# A nanobody against a DUF3299 domain

A phenylalanine is the only aromatic residue at this site on a DUF3299 domain-containing protein from Burkholderiales. It sits in a loop near the C terminus, with aliphatic side chains, prolines and glycines making up much of the surrounding surface. The binder is a 124-residue nanobody.

Target sequence: MRSLRAFGLAAGIALAAAGHAAHAQQAPHDPQTQMLPDARGAVPWSLLTRTSIQKVDGRLGPKFPDALRPLHGQTVKLQGYIIPLEPGLKHRRLLLSAWSPSCPFCLTAGPEAMVEVQMRRAVAHSLDAIVLQGRLQLLDNDPAGLFYRLVDAEPAAL

Starting nanobody: QVQLQESGGGLEQAGDSLRLSCAASGLTSGIYIIGWFRQAPGKEREFVAYITTILGITYYTNSVKGRFTISRDNAKNTVYLQMNSLKPEDTAVYYCARGRFLGRNEEEELYDYWGQGTQVTVSS

Backbone model:
């Protein structure tokens, strides 16, 4: 049986080499526990997640980075994971997230890492990240506290 | 108009359990969070826990982690705080509140609607 030899070799070396493997070792990065990396051709999440919350005249709202402002009203591409807003296999309205909803450690992000999407036609549900194209809106005072909306959205490729 | 009503407070002994309820009405968006805060006599109000409507994400302050559980009944628009292994230090008025910013909502400034509070008293 090869499983014991392969495991024994790796485990034996790890125990001997590390000496303190259980105590000194950091947990490895799991790609499912990390935000989607920036993709060429899409508005980067590294830019979108720079938006913070500020207080102006007693009202809380977003503070958008300067680099993001010119994209308001422009047709852009976004990549992200579907978070359904209603049950069903097709989505006319959804949240597009920088983080996979299948990873509970990854869902501590706020509205800076999500985009509300209004599709031109409903898109089929997918557990994989998808690419959408539409007109980006920066939302200063959304009643639900959202920062971003993508309207007239449709599936696209990078 | 959003209204929040806490219930379930009372007098308990240390080590006992208690469940608080937060009934919500007038919510026009399905995207919000419900948080629990508490204020002990002579102290500032402090964060206890929150739950989000999206994906049901929960978060707890360190002093209650492992003892308190926040949950939500979608059908009743009610959020619960199950408080186990109560300590005298848990004595406070407990408030539920609604916030609209998803995620890291430990700051009470991020909550725009507040209940009237329910008293929890834990004797040693």
């Amino acid at each position: 049986m090869r499983s014991l030899r392969a495991f024994g070799l790796a485990a034996g070396i790890a125990l001997a080499a590390a000496g303190h493997a259980a105590h000194a070792q950091q947990a490895p990065h799991d790609p499912q526990t990390q935000m989607l990396p920036d993709a060429r051709g899409a508005v980067p999440w590294s830019l979108l997640t720079r938006t913070s919350i500020q207080k102006v005249d007693g009202r809380l709202g977003p503070k958008f980075p300067d680099a993001l402002r010119p994209l308001h009203g422009q047709t852009v591409k976004l990549q992200g994971y579907i978070i359904p807003l209603e049950p069903g296999l097709k989505h006319r309205r959804l949240l597009l997230s920088a983080w996979s909803p299948s990873c509970p450690f990854c869902l501590t992000a706020g509205p800076e890492a999500m985009v509300e999407v209004q599709m031109r036609r409903a898109v089929a549900h997918s557990l994989d990240a998808i690419v959408l194209q539409g007109r980006l809106q920066l939302l200063d005072n959304d009643p639900a506290g959202l920062f971003y909306r993508l309207v007239d959205a449709e599936p696209a490729a990078l | 108009q959003v209204q929040l009503q806490e219930s379930g407070g009372g007098l308990e002994q240390a080590g006992d359990s208690l469940r608080l309820s937060c009934a919500a009405s007038g919510l026009t968006s399905g995207i919000y969070i419900i948080g629990w805060f508490r204020q002990a006599p002579g102290k500032e109000r402090e964060f206890v826990a929150y739950i989000t409507t999206i994906l049901g994400i929960t978060y707890y302050t360190n002093s209650v982690k492992g003892r308190f559980t926040i949950s939500r009944d979608n059908a009743k628009n009610t959020v619960y705080l199950q408080m186990n292994s109560l300590k005298p230090e848990d004595t406070a008025v407990y408030y539920c509140a609604r916030g609209r910013f998803l995620g890291r909502n430990e700051e009470e400034e991020l909550y725009d609607y507040w209940g009237q509070g329910t008293q929890v008293t834990v004797s040693s």

All structures here are computed, and each effect on binding is a call made from the modelled interface, never a measurement. Numbering is sequential along each chain, without an antibody scheme. Each variant is built on and compared with the template, the best design so far.

## CDR3 and the surface around F147

We begin with L102D/L110D in CDR3. Binder L102 rests on target G110 and M114, and binder L110 on target I53. The variant is predicted to be a far weaker hit than the template. It finds no reliable pose, probably because carboxylates are costly to strip of water against a nonpolar surface.

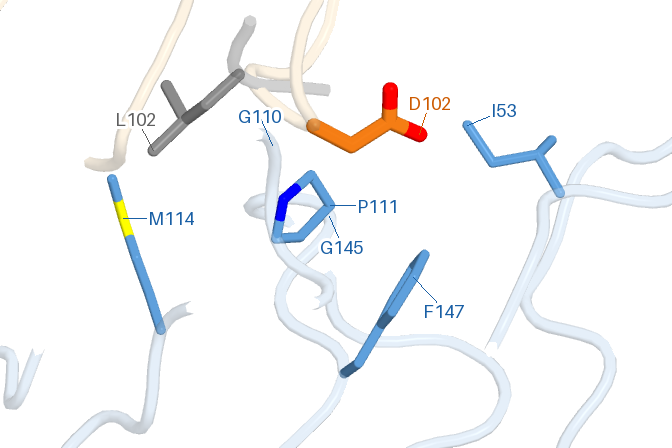
L102D laid onto the earlier pose near target G110, M114 and F147, with the old side chain gray, the new one orange and target residues blue. Throughout, dashed lines are the polar contacts of just the one model drawn; the text follows the consensus of the predictions, so the two can differ.

R100Y/F101Y alters the neighboring CDR3 pair. Binder R100 hydrogen-bonds to the backbone of target L60 and D142 and lies against A144 and G145, while binder F101 contacts target I53, L60, P111, G145 and F147. The pair is predicted to be unfavorable for binding. No dependable pose emerges, so the cause is uncertain: losing the arginine's hydrogen bonds or burying a hydroxyl could each contribute.

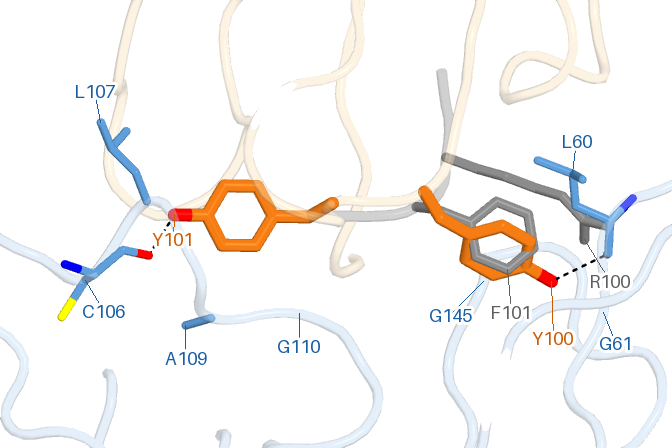
R100Y/F101Y with target L60, G61, L107, G110 and G145.

## CDR2 and the helix at L107

In CDR2, T52I/I57T changes binder T52, which has no consistent target contact, and I57, which leans on target L107. Set against the template, its modelled binding is superior, and it becomes the new template. I52 makes no steady contact either, and T57 stays on L107, but the pose shifts. Binder I54 moves from target L95 to L85, binder L55 from P101 to M114, and binder I31 leaves L85.

CDR3 also sits differently, with F101 on target G110, P111 and M114 and L102 on target L60, G145 and F147. The gain may come from this reseating, though neither substitution can be credited alone.

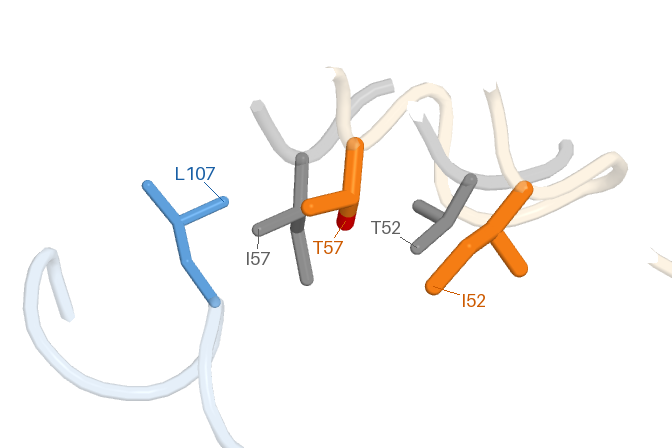
T52I/I57T with target L107.

T57I/G103Q restores isoleucine where binder T57 meets target L107, and adds a side chain at CDR3 G103, which has no steady contact. The predicted affinity trails the template's by a wide margin. I57 still touches L107, Q103 only grazes target I53, P111 and E112, and binder I31 loses its contact with target L146. Perhaps the CDR3 turn needs glycine's flexibility, or the shifted pose prefers threonine at 57.

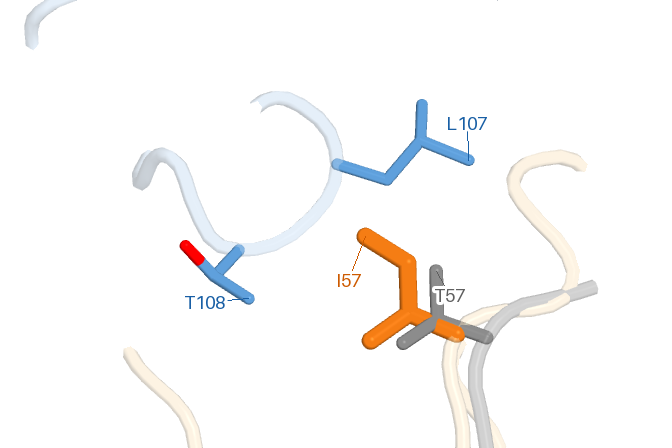
T57I with target L107 and T108.

## CDR3 between L60 and the 141–147 loop

E109W/L110M lies farther along CDR3. Binder E109 forms a salt bridge with target K55, and both it and binder L110 touch target L60. This variant is expected to bind much less avidly than the template. W109 lies against K55 and L60, M110 keeps L60, and the pose moves. Losing the charge pair or accommodating a bulky indole may be responsible.

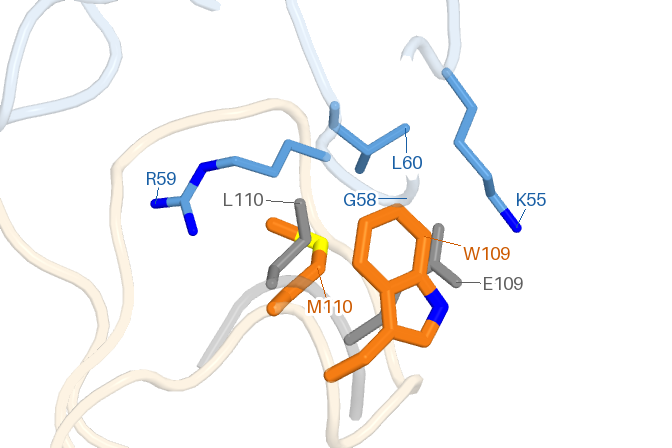
E109W/L110M with target K55, G58, R59 and L60.

Next is R100K/L102N. Binder R100 now hydrogen-bonds to the backbone of target L60 and contacts A144, G145 and the like-charged R59. Binder L102 covers target L60, G145 and F147. The prediction is a much weaker hit than the template. K100 hydrogen-bonds to target N141 and runs along P143, A144 and G145, but N102 merely brushes I53, L60 and P111, and binder E109 leaves L60. A small polar amide seems a poor cover for this hydrophobic patch.

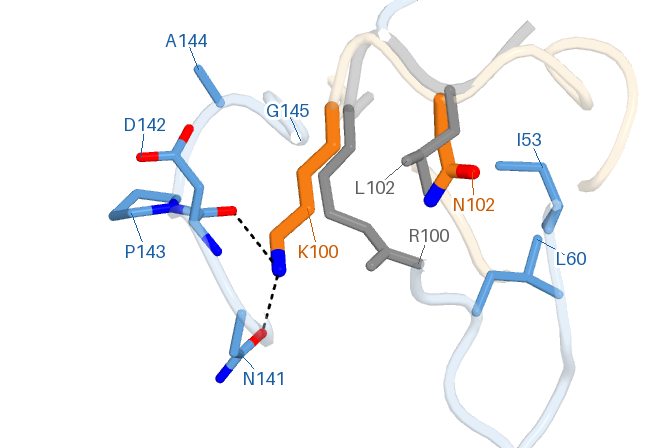
R100K/L102N with target I53, L60 and the loop from N141 to G145.

F101W/R104I enlarges binder F101, which lies on target G110, P111 and M114 and shares a backbone hydrogen bond with A144. It also replaces binder R104, only lightly in touch with target I53 and L60. The combination is computed to be strongly unfavorable. W101 keeps the old contacts and adds target L146, while I104 has no steady partner. Binder I31 trades L146 for L85, L55 loses target M114, and R100 gains a hydrogen bond to target N141. The larger ring may displace its neighbors, but the contacts do not clearly explain so large a loss.

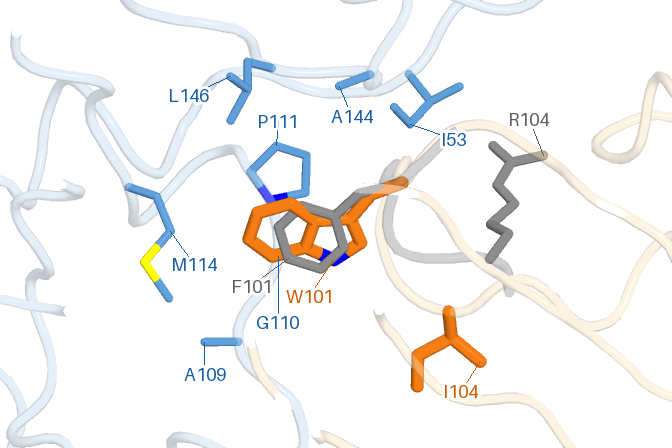
F101W/R104I with target G110, P111, M114, A144 and L146.

R100V/F101Q removes both the binder arginine lying along target R59, A144 and G145 and the ring on G110, P111 and M114. Compared with the template, its predicted binding is far inferior. The model settles on no trustworthy pose. Valine offers no side-chain hydrogen bond and glutamine no aromatic face, so two anchors are plausibly lost together.

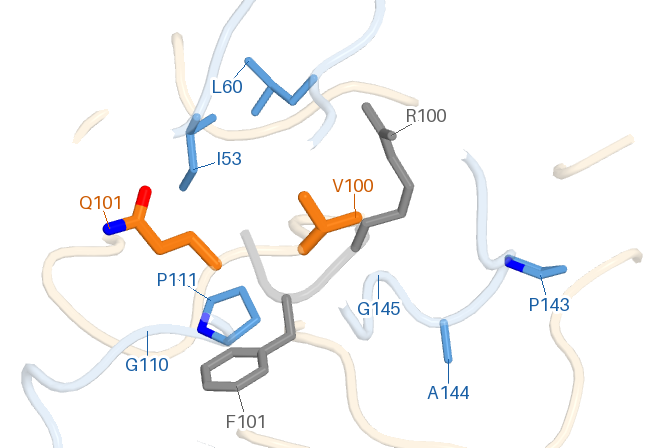
R100V/F101Q with target L60, G110, P111, A144 and G145.

## The CDR1 edge and the CDR3 tip

S29R/L110A pairs CDR1 S29, which just reaches target R93, with CDR3 L110, which rests on target L60. The computed affinity about equals the template's, and the template is kept. R29 lies against target E86, A110 scarcely reaches L60, and binder L102 picks up target I53. Either both positions matter little or a gain offsets a loss.

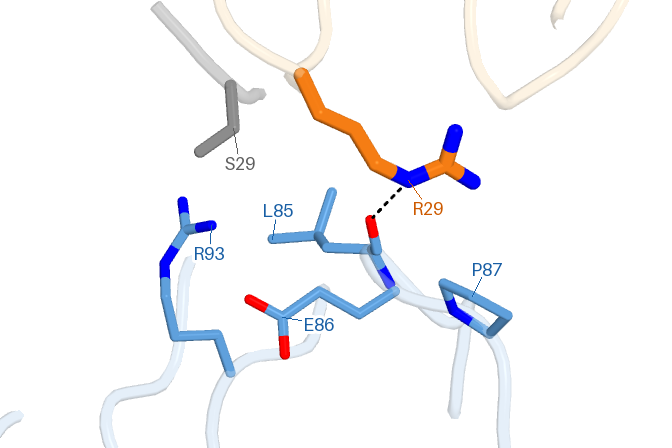
S29R with target L85, E86, P87 and R93.

R100K/L102F returns to binder R100, beside target R59, and binder L102, on target L60, G145 and F147. This variant is predicted to bind more avidly than the template, and replaces it. K100 again leaves R59 for a hydrogen bond to N141. F102 keeps the leucine's contacts and extends to target I53 and P111, although binder E109 loses K55 and L60.

Only position 102 separates this from R100K/L102N, so phenylalanine is clearly favored over asparagine, probably because its ring spans the nonpolar patch. Whether K100 itself helps remains open.

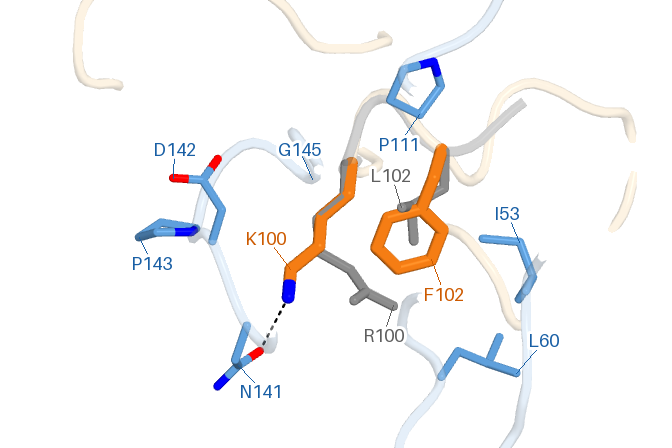
R100K/L102F with target I53, L60, P111, N141 and G145.

R98A/F101S shortens two CDR3 side chains: R98, in glancing contact with target P143, and F101, on target G110, P111 and M114. It is modelled as a far weaker hit than the template. No reliable pose is found. Serine probably leaves the ring's seat empty, though R98 may also support the loop.

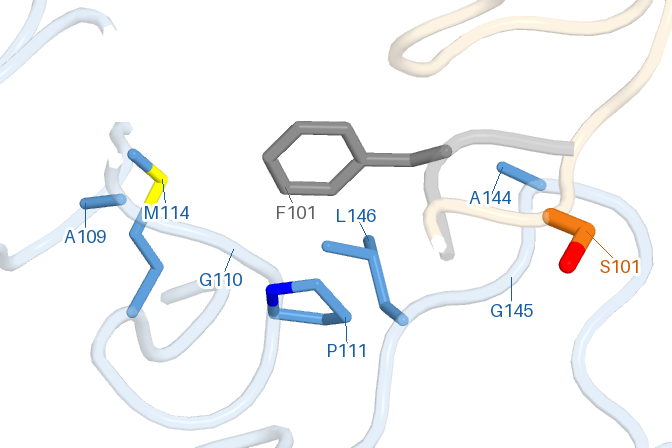
F101S laid onto the earlier pose, with target G110, P111, M114 and A144.

## CDR2 and the CDR3 turn along L107–E112

T57I/G103Q is now made on the current template. Here binder T57 both touches target L107 and hydrogen-bonds to its backbone, while G103 still has no steady contact. The pair is predicted to be strongly unfavorable. I57 only skims target P104 and Q103 finds no stable partner, although binder R98 gains a hydrogen bond to the backbone of target P143. Isoleucine lacks threonine's hydroxyl, which may account for part of the loss.

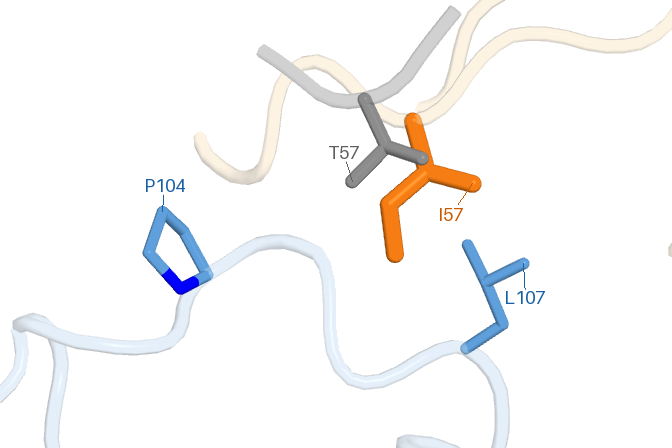
T57I with target P104 and L107.

T53S/T57I keeps the glycine and changes two CDR2 threonines: T53, with no steady target contact, and T57, bonded to target L107. Against the template, its modelled binding is far inferior. S53 gains no contact, and I57 touches L107 without the hydrogen bond. Binder E109 recovers its salt bridge with target K55, evidently too little to compensate. The missing hydroxyl is again a suspect, though T53S is not tested alone.

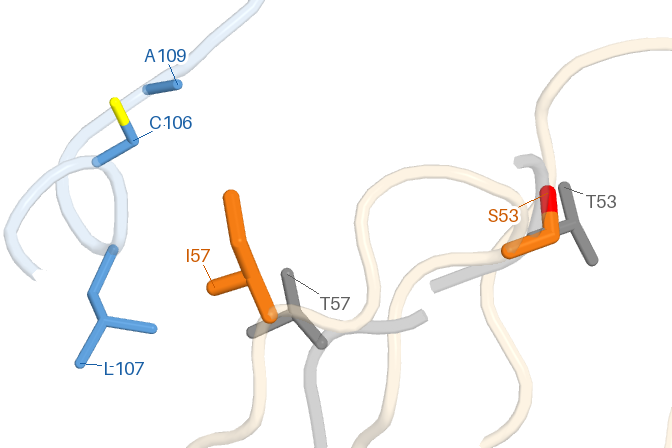
T53S/T57I with target C106, L107 and A109.

I52T/G103Q changes two binder residues that have no consistent contact with the target. The expected affinity falls far below the template's. T52 remains without a partner and Q103 meets target G110, while binder L55 loses target M114 and binder I31 gains target L85. These changes explain little, and an effect on loop shape seems possible.

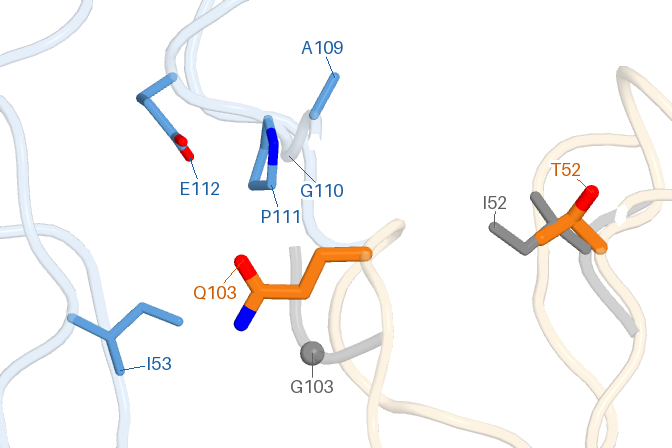
I52T/G103Q with target G110, P111 and E112, the old binder laid onto the new pose.

F102L/R104T shrinks the binder ring spanning target I53, L60, P111, G145 and F147, and replaces binder R104, which now hydrogen-bonds to the backbone of target T108 and A109. It is expected to bind much less avidly than the template. L102 retains only G145 and F147, and T104 makes no steady contact. Reduced nonpolar coverage and lost hydrogen bonds could both contribute.

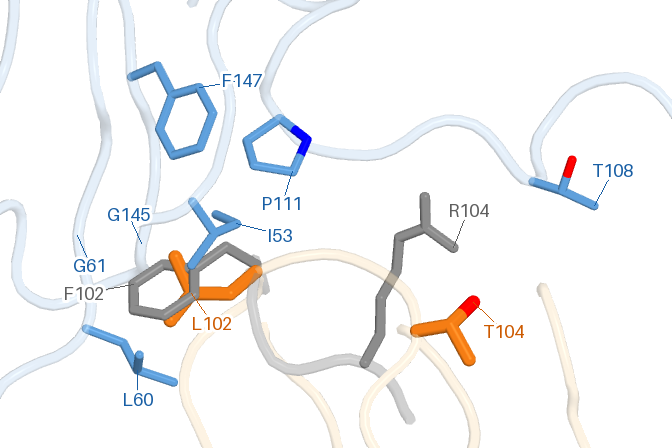
F102L/R104T with target I53, L60, T108, P111 and F147.

T53S/G103Q alters binder T53 and G103, neither in steady contact with the target. The variant is predicted to be a much weaker hit than the template. S53 still has no partner. Q103 hydrogen-bonds to target E112 and binder I31 gains target L95, but binder F102 loses target P111. A side chain at 103 may disturb the neighboring ring or strain the turn, outweighing the new bond.

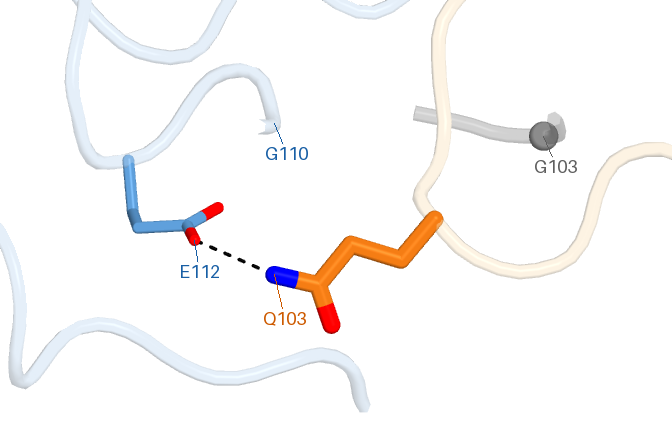
G103Q with target G110 and E112, the old binder laid onto the new pose.

## The whole interface

The best design carries T52I/I57T/R100K/L102F. It is predicted to bind far better than the starting nanobody, with moderate confidence in the modelled interface.

Final nanobody: QVQLQESGGGLEQAGDSLRLSCAASGLTSGIYIIGWFRQAPGKEREFVAYIITILGTTYYTNSVKGRFTISRDNAKNTVYLQMNSLKPEDTAVYYCARGKFFGRNEEEELYDYWGQGTQVTVSS

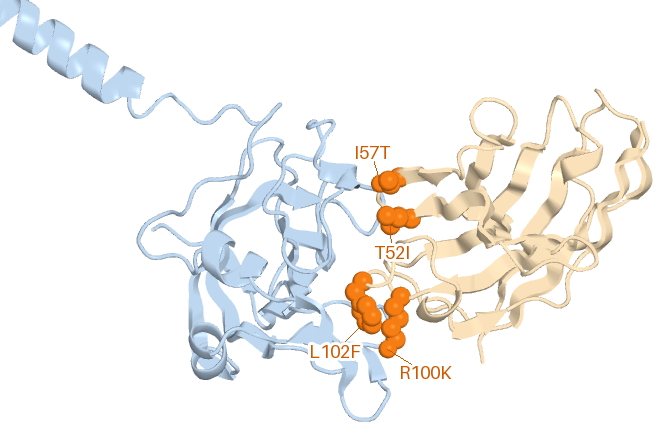
The final complex, with the target pale blue, the binder pale orange and side chains that differ from the start as orange spheres.

The predictions favor two adjacent phenylalanines in CDR3: F101 on target G110, P111 and M114, and F102 across target I53, L60, P111, G145 and F147. Long, basic binder side chains flank them, with K100 reaching target N141 and R104 the backbone of T108 and A109. In CDR2, they favor I52 together with T57, whose hydroxyl can bond to the target's L107 backbone. Binder I31, I54 and L55 add aliphatic contacts with target L146, L85, I83 and M114. The salt bridge to target K55 appears dispensable.

The predictions argue against polar or acidic side chains at binder 102, any of the tested replacements for F101, isoleucine at 57 and glutamine in place of G103. Because substitutions always come in pairs, these cautions are inferences, strongest for position 102, where this target appears to want a broad nonpolar ring.